# Substitutions in a minibinder against an MGMT family protein

The target is an MGMT family protein from Corynebacterium pygosceleis.

Target sequence: MRRLRRASASIPEGMWASYGDVGAAIGTGARAVGTMLATGAGFTGAHRILRADGTVSEGFRWADDGDDRDPRSLLVAEGVVFTGAGRAARICRMEVDELRALISAPSPPG

Starting binder: DDDDDDDDDFEDIDDLEEDLKEFDDIESLIRFGAKQLKELELILIRLLRRMKFYAEAGNDDLYDKMKSKFKRAVQMKKNFEEEFEERLEEFENR

Predicted complex (target, then binder):
């Protein structure tokens, strides 16, 4: 849980990462990341963790039940580019090695 | 372990230039083109920040990756600007 909180917080505005990218960075799989996000709390930047195809997971929900913000609208406002197919652009996707470096670095990353 | 040498990071947004051709009114064209140029500029600014961060951290591998992306993004923005200007001229000459 603590590694996942660090990973989600390390994804800057205008960037995204897949569940698999986050999993690789913290030493687990994509499904475990999804389960931890669904059962835990305190994940700043959780809306920046997407399916590998650049879409918001259908199971995505905010930790606060009263929060009904649209994660895609937030990503657009933060500067994530979306393609004509409606998917978050790969140039806005974190490298796994970047996530590893940022999780190990003093916060914030720059 | 194969780093992706292809332009896969940019392949999904190469269609932005073709999207410029789908507008039939100048106001929609201007809104789309201006929005996309702003987004490309933000990508470039972020890549420069990421390059600086990894240079200061001594992370040559990530610095080189970000520099490669930066060079590709500069060329993409230039190509988009040229198409956007051409499309604007087409409307002005109607």
């Amino acid at each position: 849980m603590r590694r996942l909180r660090r990973a989600s917080a390390s994804i800057p505005e205008g960037m995204w990462a897949s569940y698999g990218d986050v999993g690789a960075a913290i030493g687990t799989g994509a499904r475990a990341v999804g389960t931890m996000l669904a059962t835990g709390a305190g994940f700043t930047g959780a809306h920046r963790i997407l399916r590998a195809d650049g879409t918001v997971s259908e199971g995505f929900r905010w930790a606060d039940d009263g929060d009904d913000r649209d994660p895609r609208s937030l990503l657009v406002a933060e500067g994530v580019v979306f393609t004509g197919a409606g998917r978050a652009a790969r140039i806005c996707r974190m490298e796994v090695d970047e996530l590893r470096a940022l999780i190990s670095a003093p916060s914030p990353p720059g | 372990d194969d780093d992706d040498d292809d332009d896969d990071d940019f392949e999904d947004i190469d269609d932005l230039e073709e999207d410029l051709k789908e507008f039939d009114d100048i106001e929609s064209l201007i809104r789309f083109g201006a929005k996309q140029l702003k987004e490309l500029e933000l990508i470039l600014i972020r890549l420069l920040r990421r390059m600086k961060f990894y240079a200061e951290a001594g992370n040559d591998d990530l610095y080189d990756k970000m520099k490669s992306k930066f060079k590709r993004a500069v060329q993409m923005k230039k190509n988009f600007e040229e198409e956007f200007e051409e499309r604007l001229e087409e409307f002005e000459n109607r």

All structures and binding changes here are computed predictions, not measurements.

## 1. Binder positions 9 and 65

Changing Asp9 to Gln and Lys65 to His reduces predicted binding. In helix 1, Gln9 removes a like-charge pairing with target Glu95 but loses a backbone hydrogen bond to target Ile91. In helix 3, His65 trades a salt bridge with target Asp97 for a hydrogen bond to Glu95. Either loss could matter, and the starting design remains the parent.

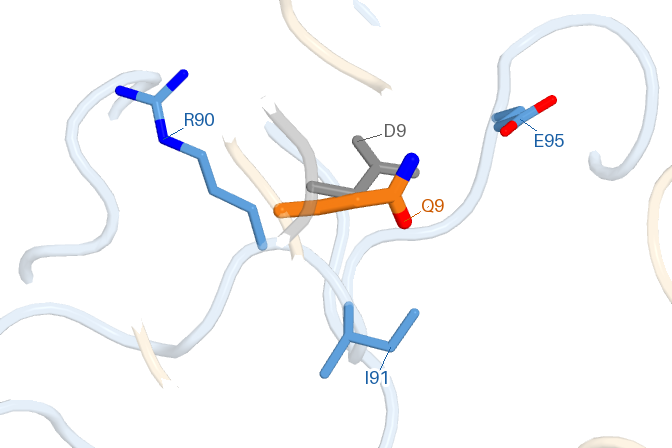
Asp9 to Gln near target Arg90, Ile91 and Glu95, with the old side chain gray, the new one orange and target residues blue. Here and below, any dashes link polar atoms that lie close in one sampled model; the text follows the consensus of the predictions, so the two can differ.

## 2. Binder positions 46 and 69

Arg46 to Tyr with Lys69 to Met is expected to hurt badly, and the mutant cannot be placed reliably. The parent's Arg46, in helix 2, hydrogen-bonds to the backbone of target Glu13, Glu78 and Gly79, while Lys69, in helix 3, pairs with target Glu95. Both substitutions remove positive charge near acidic residues, a plausible cause.

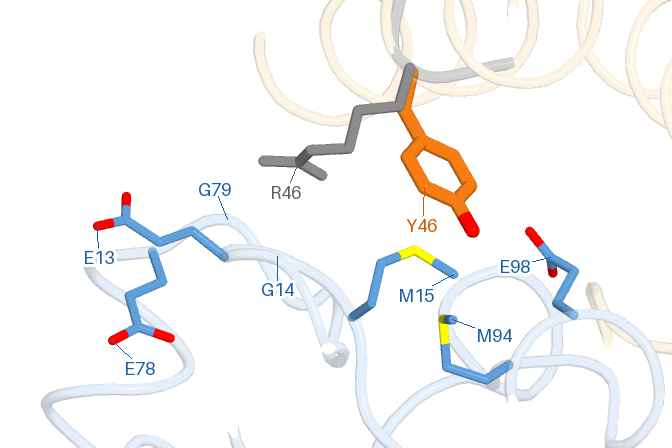
Arg46 to Tyr, laid onto the parent's pose, near target Glu13, Glu78 and Gly79.

## 3. Binder positions 12 and 62

With Asp12 to His and Leu62 to Arg, the modelled interface deteriorates sharply, leaving no trustworthy arrangement. In the parent, Asp12 of helix 1 hydrogen-bonds to the backbone of target Arg90, and Leu62 of helix 3 rests against target Asp97 and Glu98. Arginine might seem suited to those acids, but this pair cannot show its separate effect.

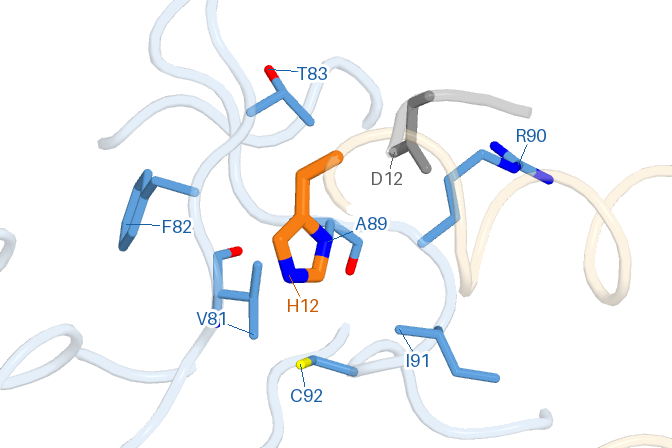
Asp12 to His, laid onto the parent's pose, near target Thr83 and Arg90.

## 4. Binder positions 9 and 10

The mutant combining Asp9 to Tyr and Phe10 to Leu has greatly reduced predicted binding. Tyr9 touches target Arg90 and Ile91 but lacks the backbone hydrogen bond, and the smaller Leu10 loses phenylalanine's contact with Ile91. The binder shifts, suggesting that this part of helix 1 helps seat it.

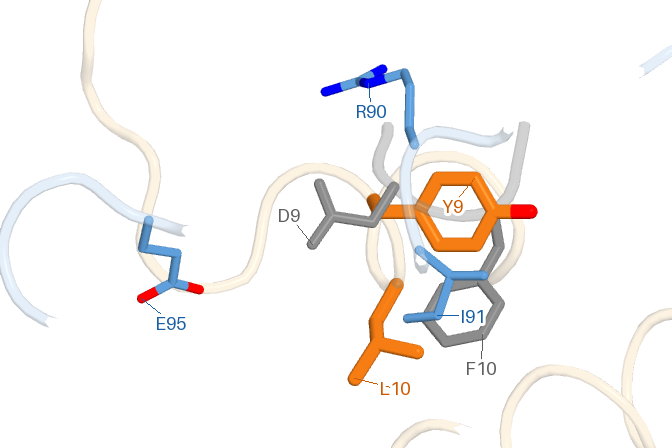
Asp9 to Tyr and Phe10 to Leu near target Arg90, Ile91 and Glu95.

## 5. Binder positions 62 and 66

Leu62 to Gly and Met66 to Gln together greatly reduce predicted binding, and the mutant's placement is uncertain. Both original helix 3 side chains lie against target Glu98, a reminder that charged residues also offer carbon atoms for packing. Glycine removes a side chain and may loosen the helix, while glutamine is more polar than methionine.

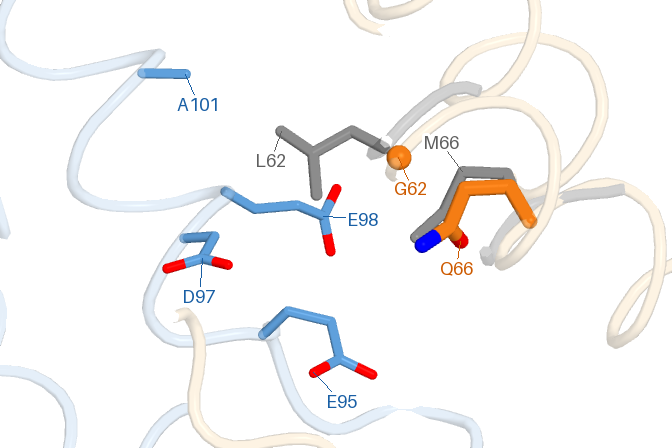
Leu62 to Gly and Met66 to Gln, laid onto the parent's pose, near target Asp97 and Glu98.

## 6. Binder positions 43 and 46

Ile43 to Thr with Arg46 to Glu, both in helix 2, is expected to hurt considerably. Isoleucine sits against the target's nonpolar Val81, Ile91 and Cys92, which threonine only grazes. Glu46 touches target Pro12 and Met15 but loses arginine's backbone hydrogen bonds, which a carboxylate cannot donate.

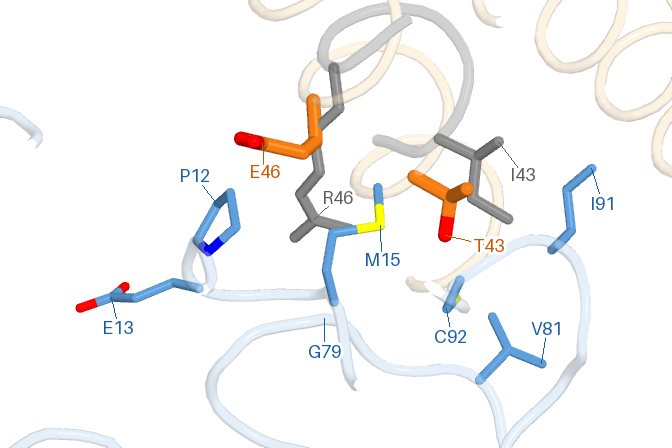
Ile43 to Thr and Arg46 to Glu near target Met15, Val81, Ile91 and Cys92.

## 7. Binder positions 39 and 53

Changing Glu39 to Asn and Phe53 to Tyr, both in helix 2, improves predicted binding. Where glutamate rested on target Val81, asparagine hydrogen-bonds to the backbone of target Val76 and Val80, a job suited to its amide. Tyr53 keeps target Pro109 but loses Leu102. Binder Gln36 and Leu16 also gain contacts. The added hydrogen bonds are a plausible explanation, though neither substitution is tested alone. This mutant becomes the parent.

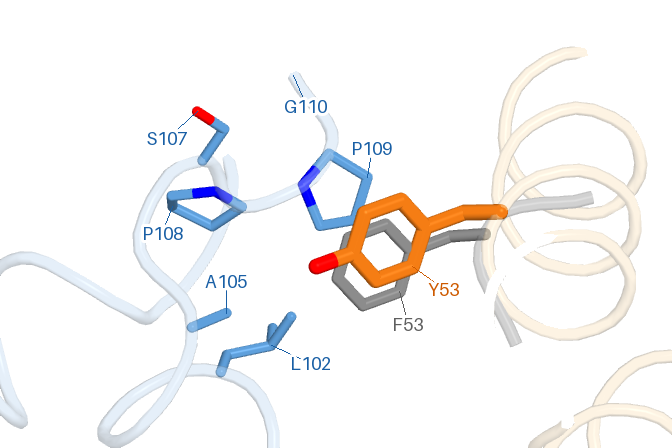
Phe53 to Tyr near target Leu102 and Pro109.

## 8. Binder positions 46 and 66

After Arg46 to Gly and Met66 to Asn, the modelled interface deteriorates. Glycine forfeits the hydrogen bond to the backbone of target Glu78, and the binder shifts. Asn66 replaces packing against target Glu98 with a hydrogen bond, which apparently does not compensate.

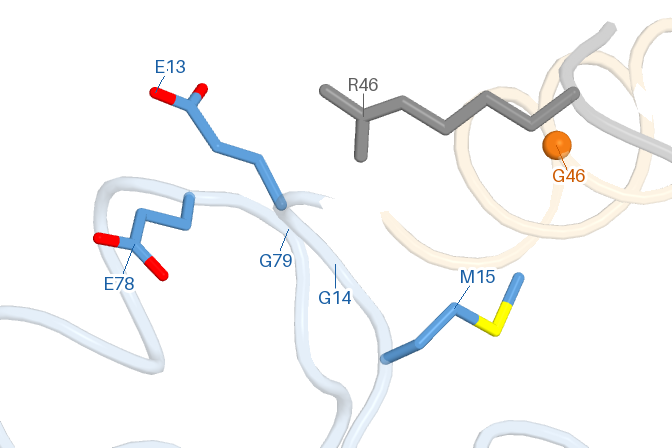
Arg46 to Gly near target Glu13, Met15 and Glu78.

## 9. Binder positions 19 and 69

Asp19 to Glu plus Lys69 to Asp greatly reduces predicted binding. In helix 1, the longer Glu19 loses a hydrogen bond to the backbone of target Gly84. Asp69 puts a negative charge beside target Glu95, turning a salt bridge into likely repulsion. Binder Gln36 and Asn39 each lose a hydrogen bond too.

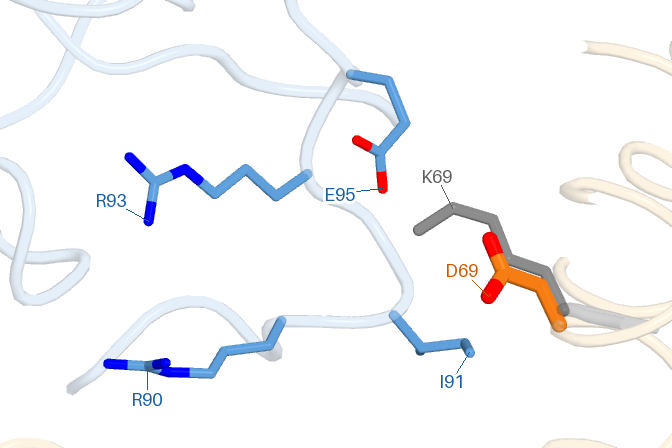
Lys69 to Asp near target Ile91 and Glu95.

## 10. Binder positions 5 and 69

With Asp5 to Arg and Lys69 to Arg, the modelled interface improves. Arg69 keeps the salt bridge with target Glu95 and adds hydrogen bonds to the backbone of target Ile91 and Arg93, as its branched tip can serve several acceptors. Position 5, in helix 1, has no persistent contact before or after, so Arg69 seems the likelier contributor. Both substitutions are carried forward.

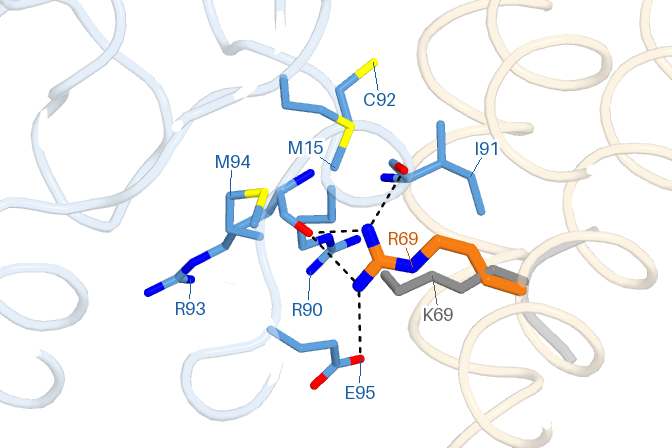
Lys69 to Arg near target Ile91, Arg93 and Glu95.

## 11. Binder positions 36 and 57

Gln36 to Asn and Ala57 to Lys, both in helix 2, leave predicted binding essentially unchanged. The shorter Asn36 loses its hydrogen bond to the backbone of target Phe82, so that bond may be dispensable. Position 57 makes no lasting contact either way. The parent is retained.

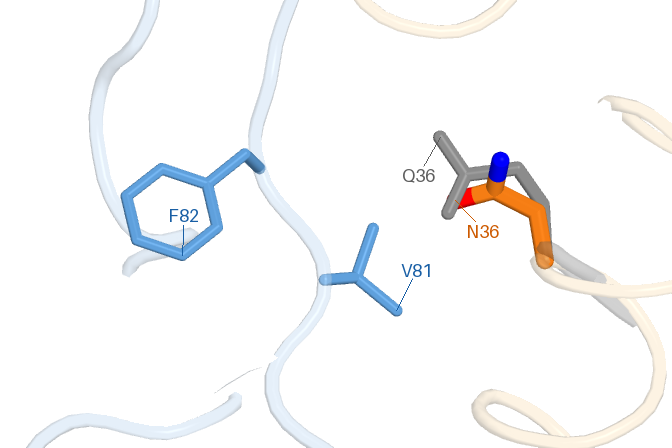
Gln36 to Asn near target Val81 and Phe82.

## 12. Binder positions 8 and 15

Asp8 to Ala with Asp15 to Glu, both in helix 1, is expected to help. Ala8 gains contact with target Arg90. Aspartate at 15 only touched target Thr83, whereas the longer glutamate also hydrogen-bonds to it and forms a salt bridge with target Arg87. Binder Arg5 and Arg46 gain salt bridges with target Glu95 and Glu13, respectively. Better charge pairing probably contributes, and this mutant becomes the parent.

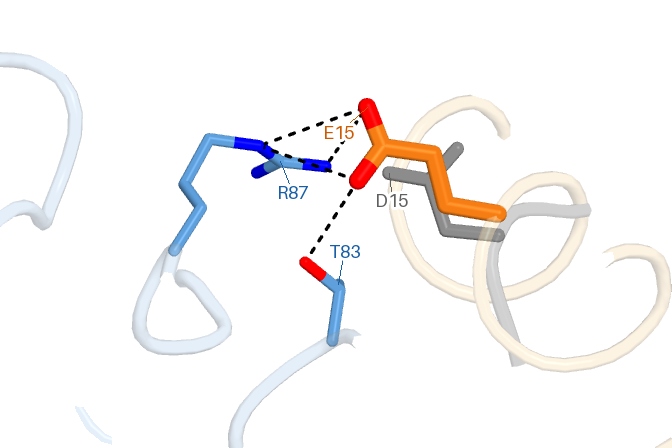
Asp15 to Glu near target Thr83 and Arg87.

## 13. Binder positions 36 and 66

Predicted binding is reduced by the combination of Gln36 to Asn and Met66 to Asn. Asn36 again loses the bond to target Phe82, and Asn66 again swaps packing on target Glu98 for a hydrogen bond. Because Asn36 was tolerated in mutant 11, suspicion falls on losing methionine, although the parent has since changed.

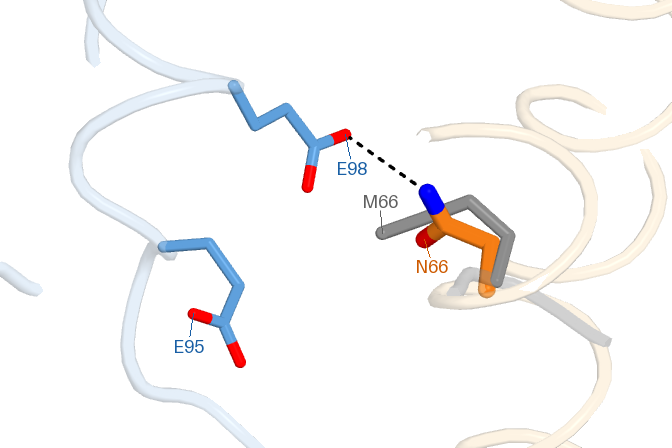
Met66 to Asn near target Glu95 and Glu98.

## 14. Binder positions 12 and 46

Asp12 to Trp and Arg46 to Asp make the modelled interface deteriorate severely. Tryptophan touches target Val81, Thr83 and Ala89 but gives up both a salt bridge and a backbone hydrogen bond with target Arg90. Asp46 loses arginine's links to target Glu13 and Glu78. Added bulk seems a poor exchange for these polar pairings.

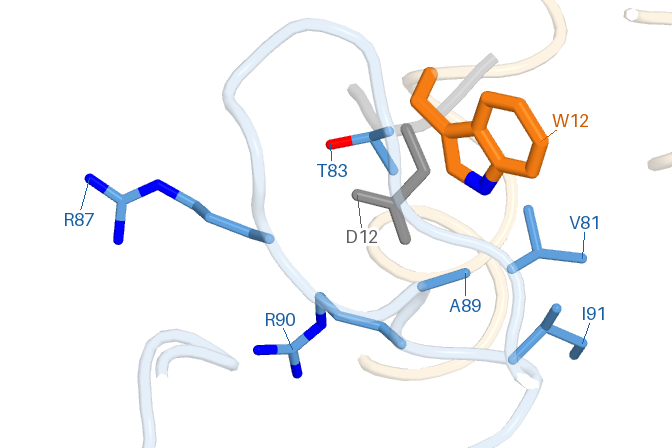
Asp12 to Trp near target Val81, Thr83, Ala89 and Arg90.

## 15. Binder positions 12 and 69

Asp12 to Glu with Arg69 to Lys is expected to hurt. Both preserve charge, yet Glu12 loses the salt bridge with target Arg90 while gaining a bond to the backbone of target Ile91. Lys69 keeps its links to target Glu95 and Arg93 but drops its own Ile91 hydrogen bond. Salt bridges from binder Arg5, Glu11 and Arg46 also vanish, suggesting that geometry matters alongside charge.

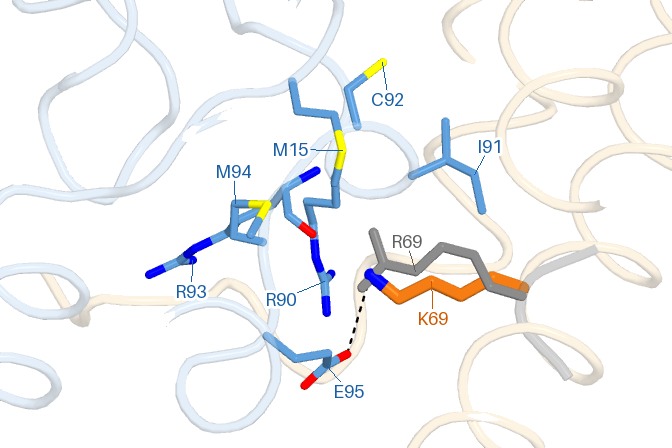
Arg69 to Lys near target Ile91, Arg93 and Glu95.

## 16. Binder positions 16 and 35

Changing Leu16 to Lys and Lys35 to Phe reduces predicted binding. In helix 1, Lys16 keeps target Thr83 but loses Val81, a more natural partner for leucine. In helix 2, Phe35 touches target Val76 just as lysine did. Binder Arg5 and Glu11 lose salt bridges as well, so the parent stays.

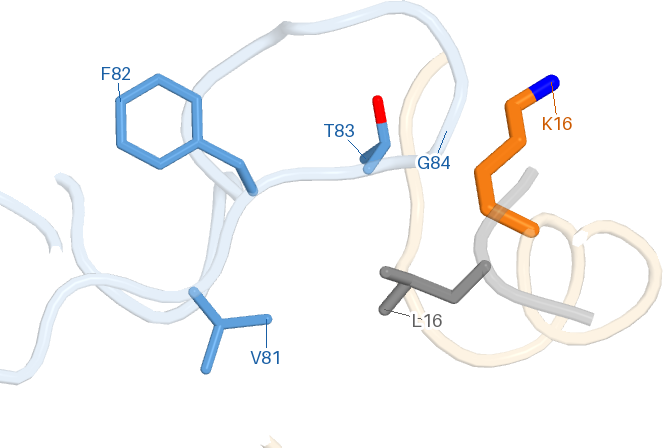
Leu16 to Lys near target Val81 and Thr83.

## What the predictions favor

The best design is mutant 12, with a confidently modelled interface and far better predicted binding than the start. It carries Asp5 to Arg, Asp8 to Ala, Asp15 to Glu, Glu39 to Asn, Phe53 to Tyr and Lys69 to Arg.

Final binder: DDDDRDDADFEDIDELEEDLKEFDDIESLIRFGAKQLKNLELILIRLLRRMKYYAEAGNDDLYDKMKSRFKRAVQMKKNFEEEFEERLEEFENR

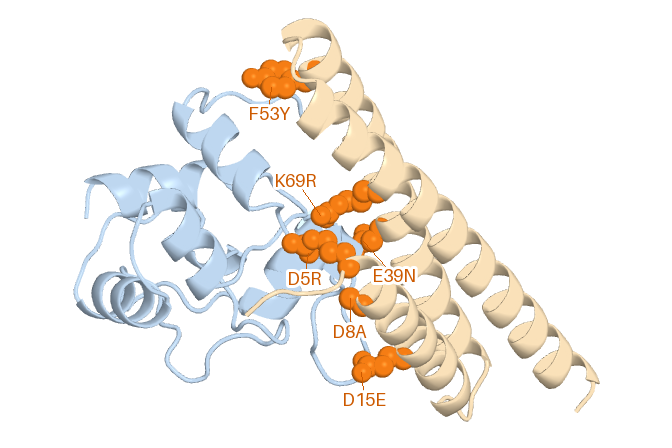
The final complex, with the target pale blue, the binder pale orange and side chains that differ from the start as orange spheres.

Since substitutions came in pairs, individual preferences remain inferences. The predictions favor matched charges: binder Asp12 and Glu15 facing target Arg90 and Arg87, and binder Arg46, Lys65 and Arg69 facing target Glu13, Asp97 and Glu95. They also favor hydrogen bonds to the target's backbone, from the two arginines and the short polar side chains of Asp12, Asp19 and Asn39.

Packing calls for nonpolar side chains: binder Leu16 against target Val81, Ile43 against Cys92, and Leu62 and Met66 against Glu98. The predictions argue against removing positive charge at binder positions 46 and 69, enlarging Asp12, or replacing those packing residues with polar ones or glycine.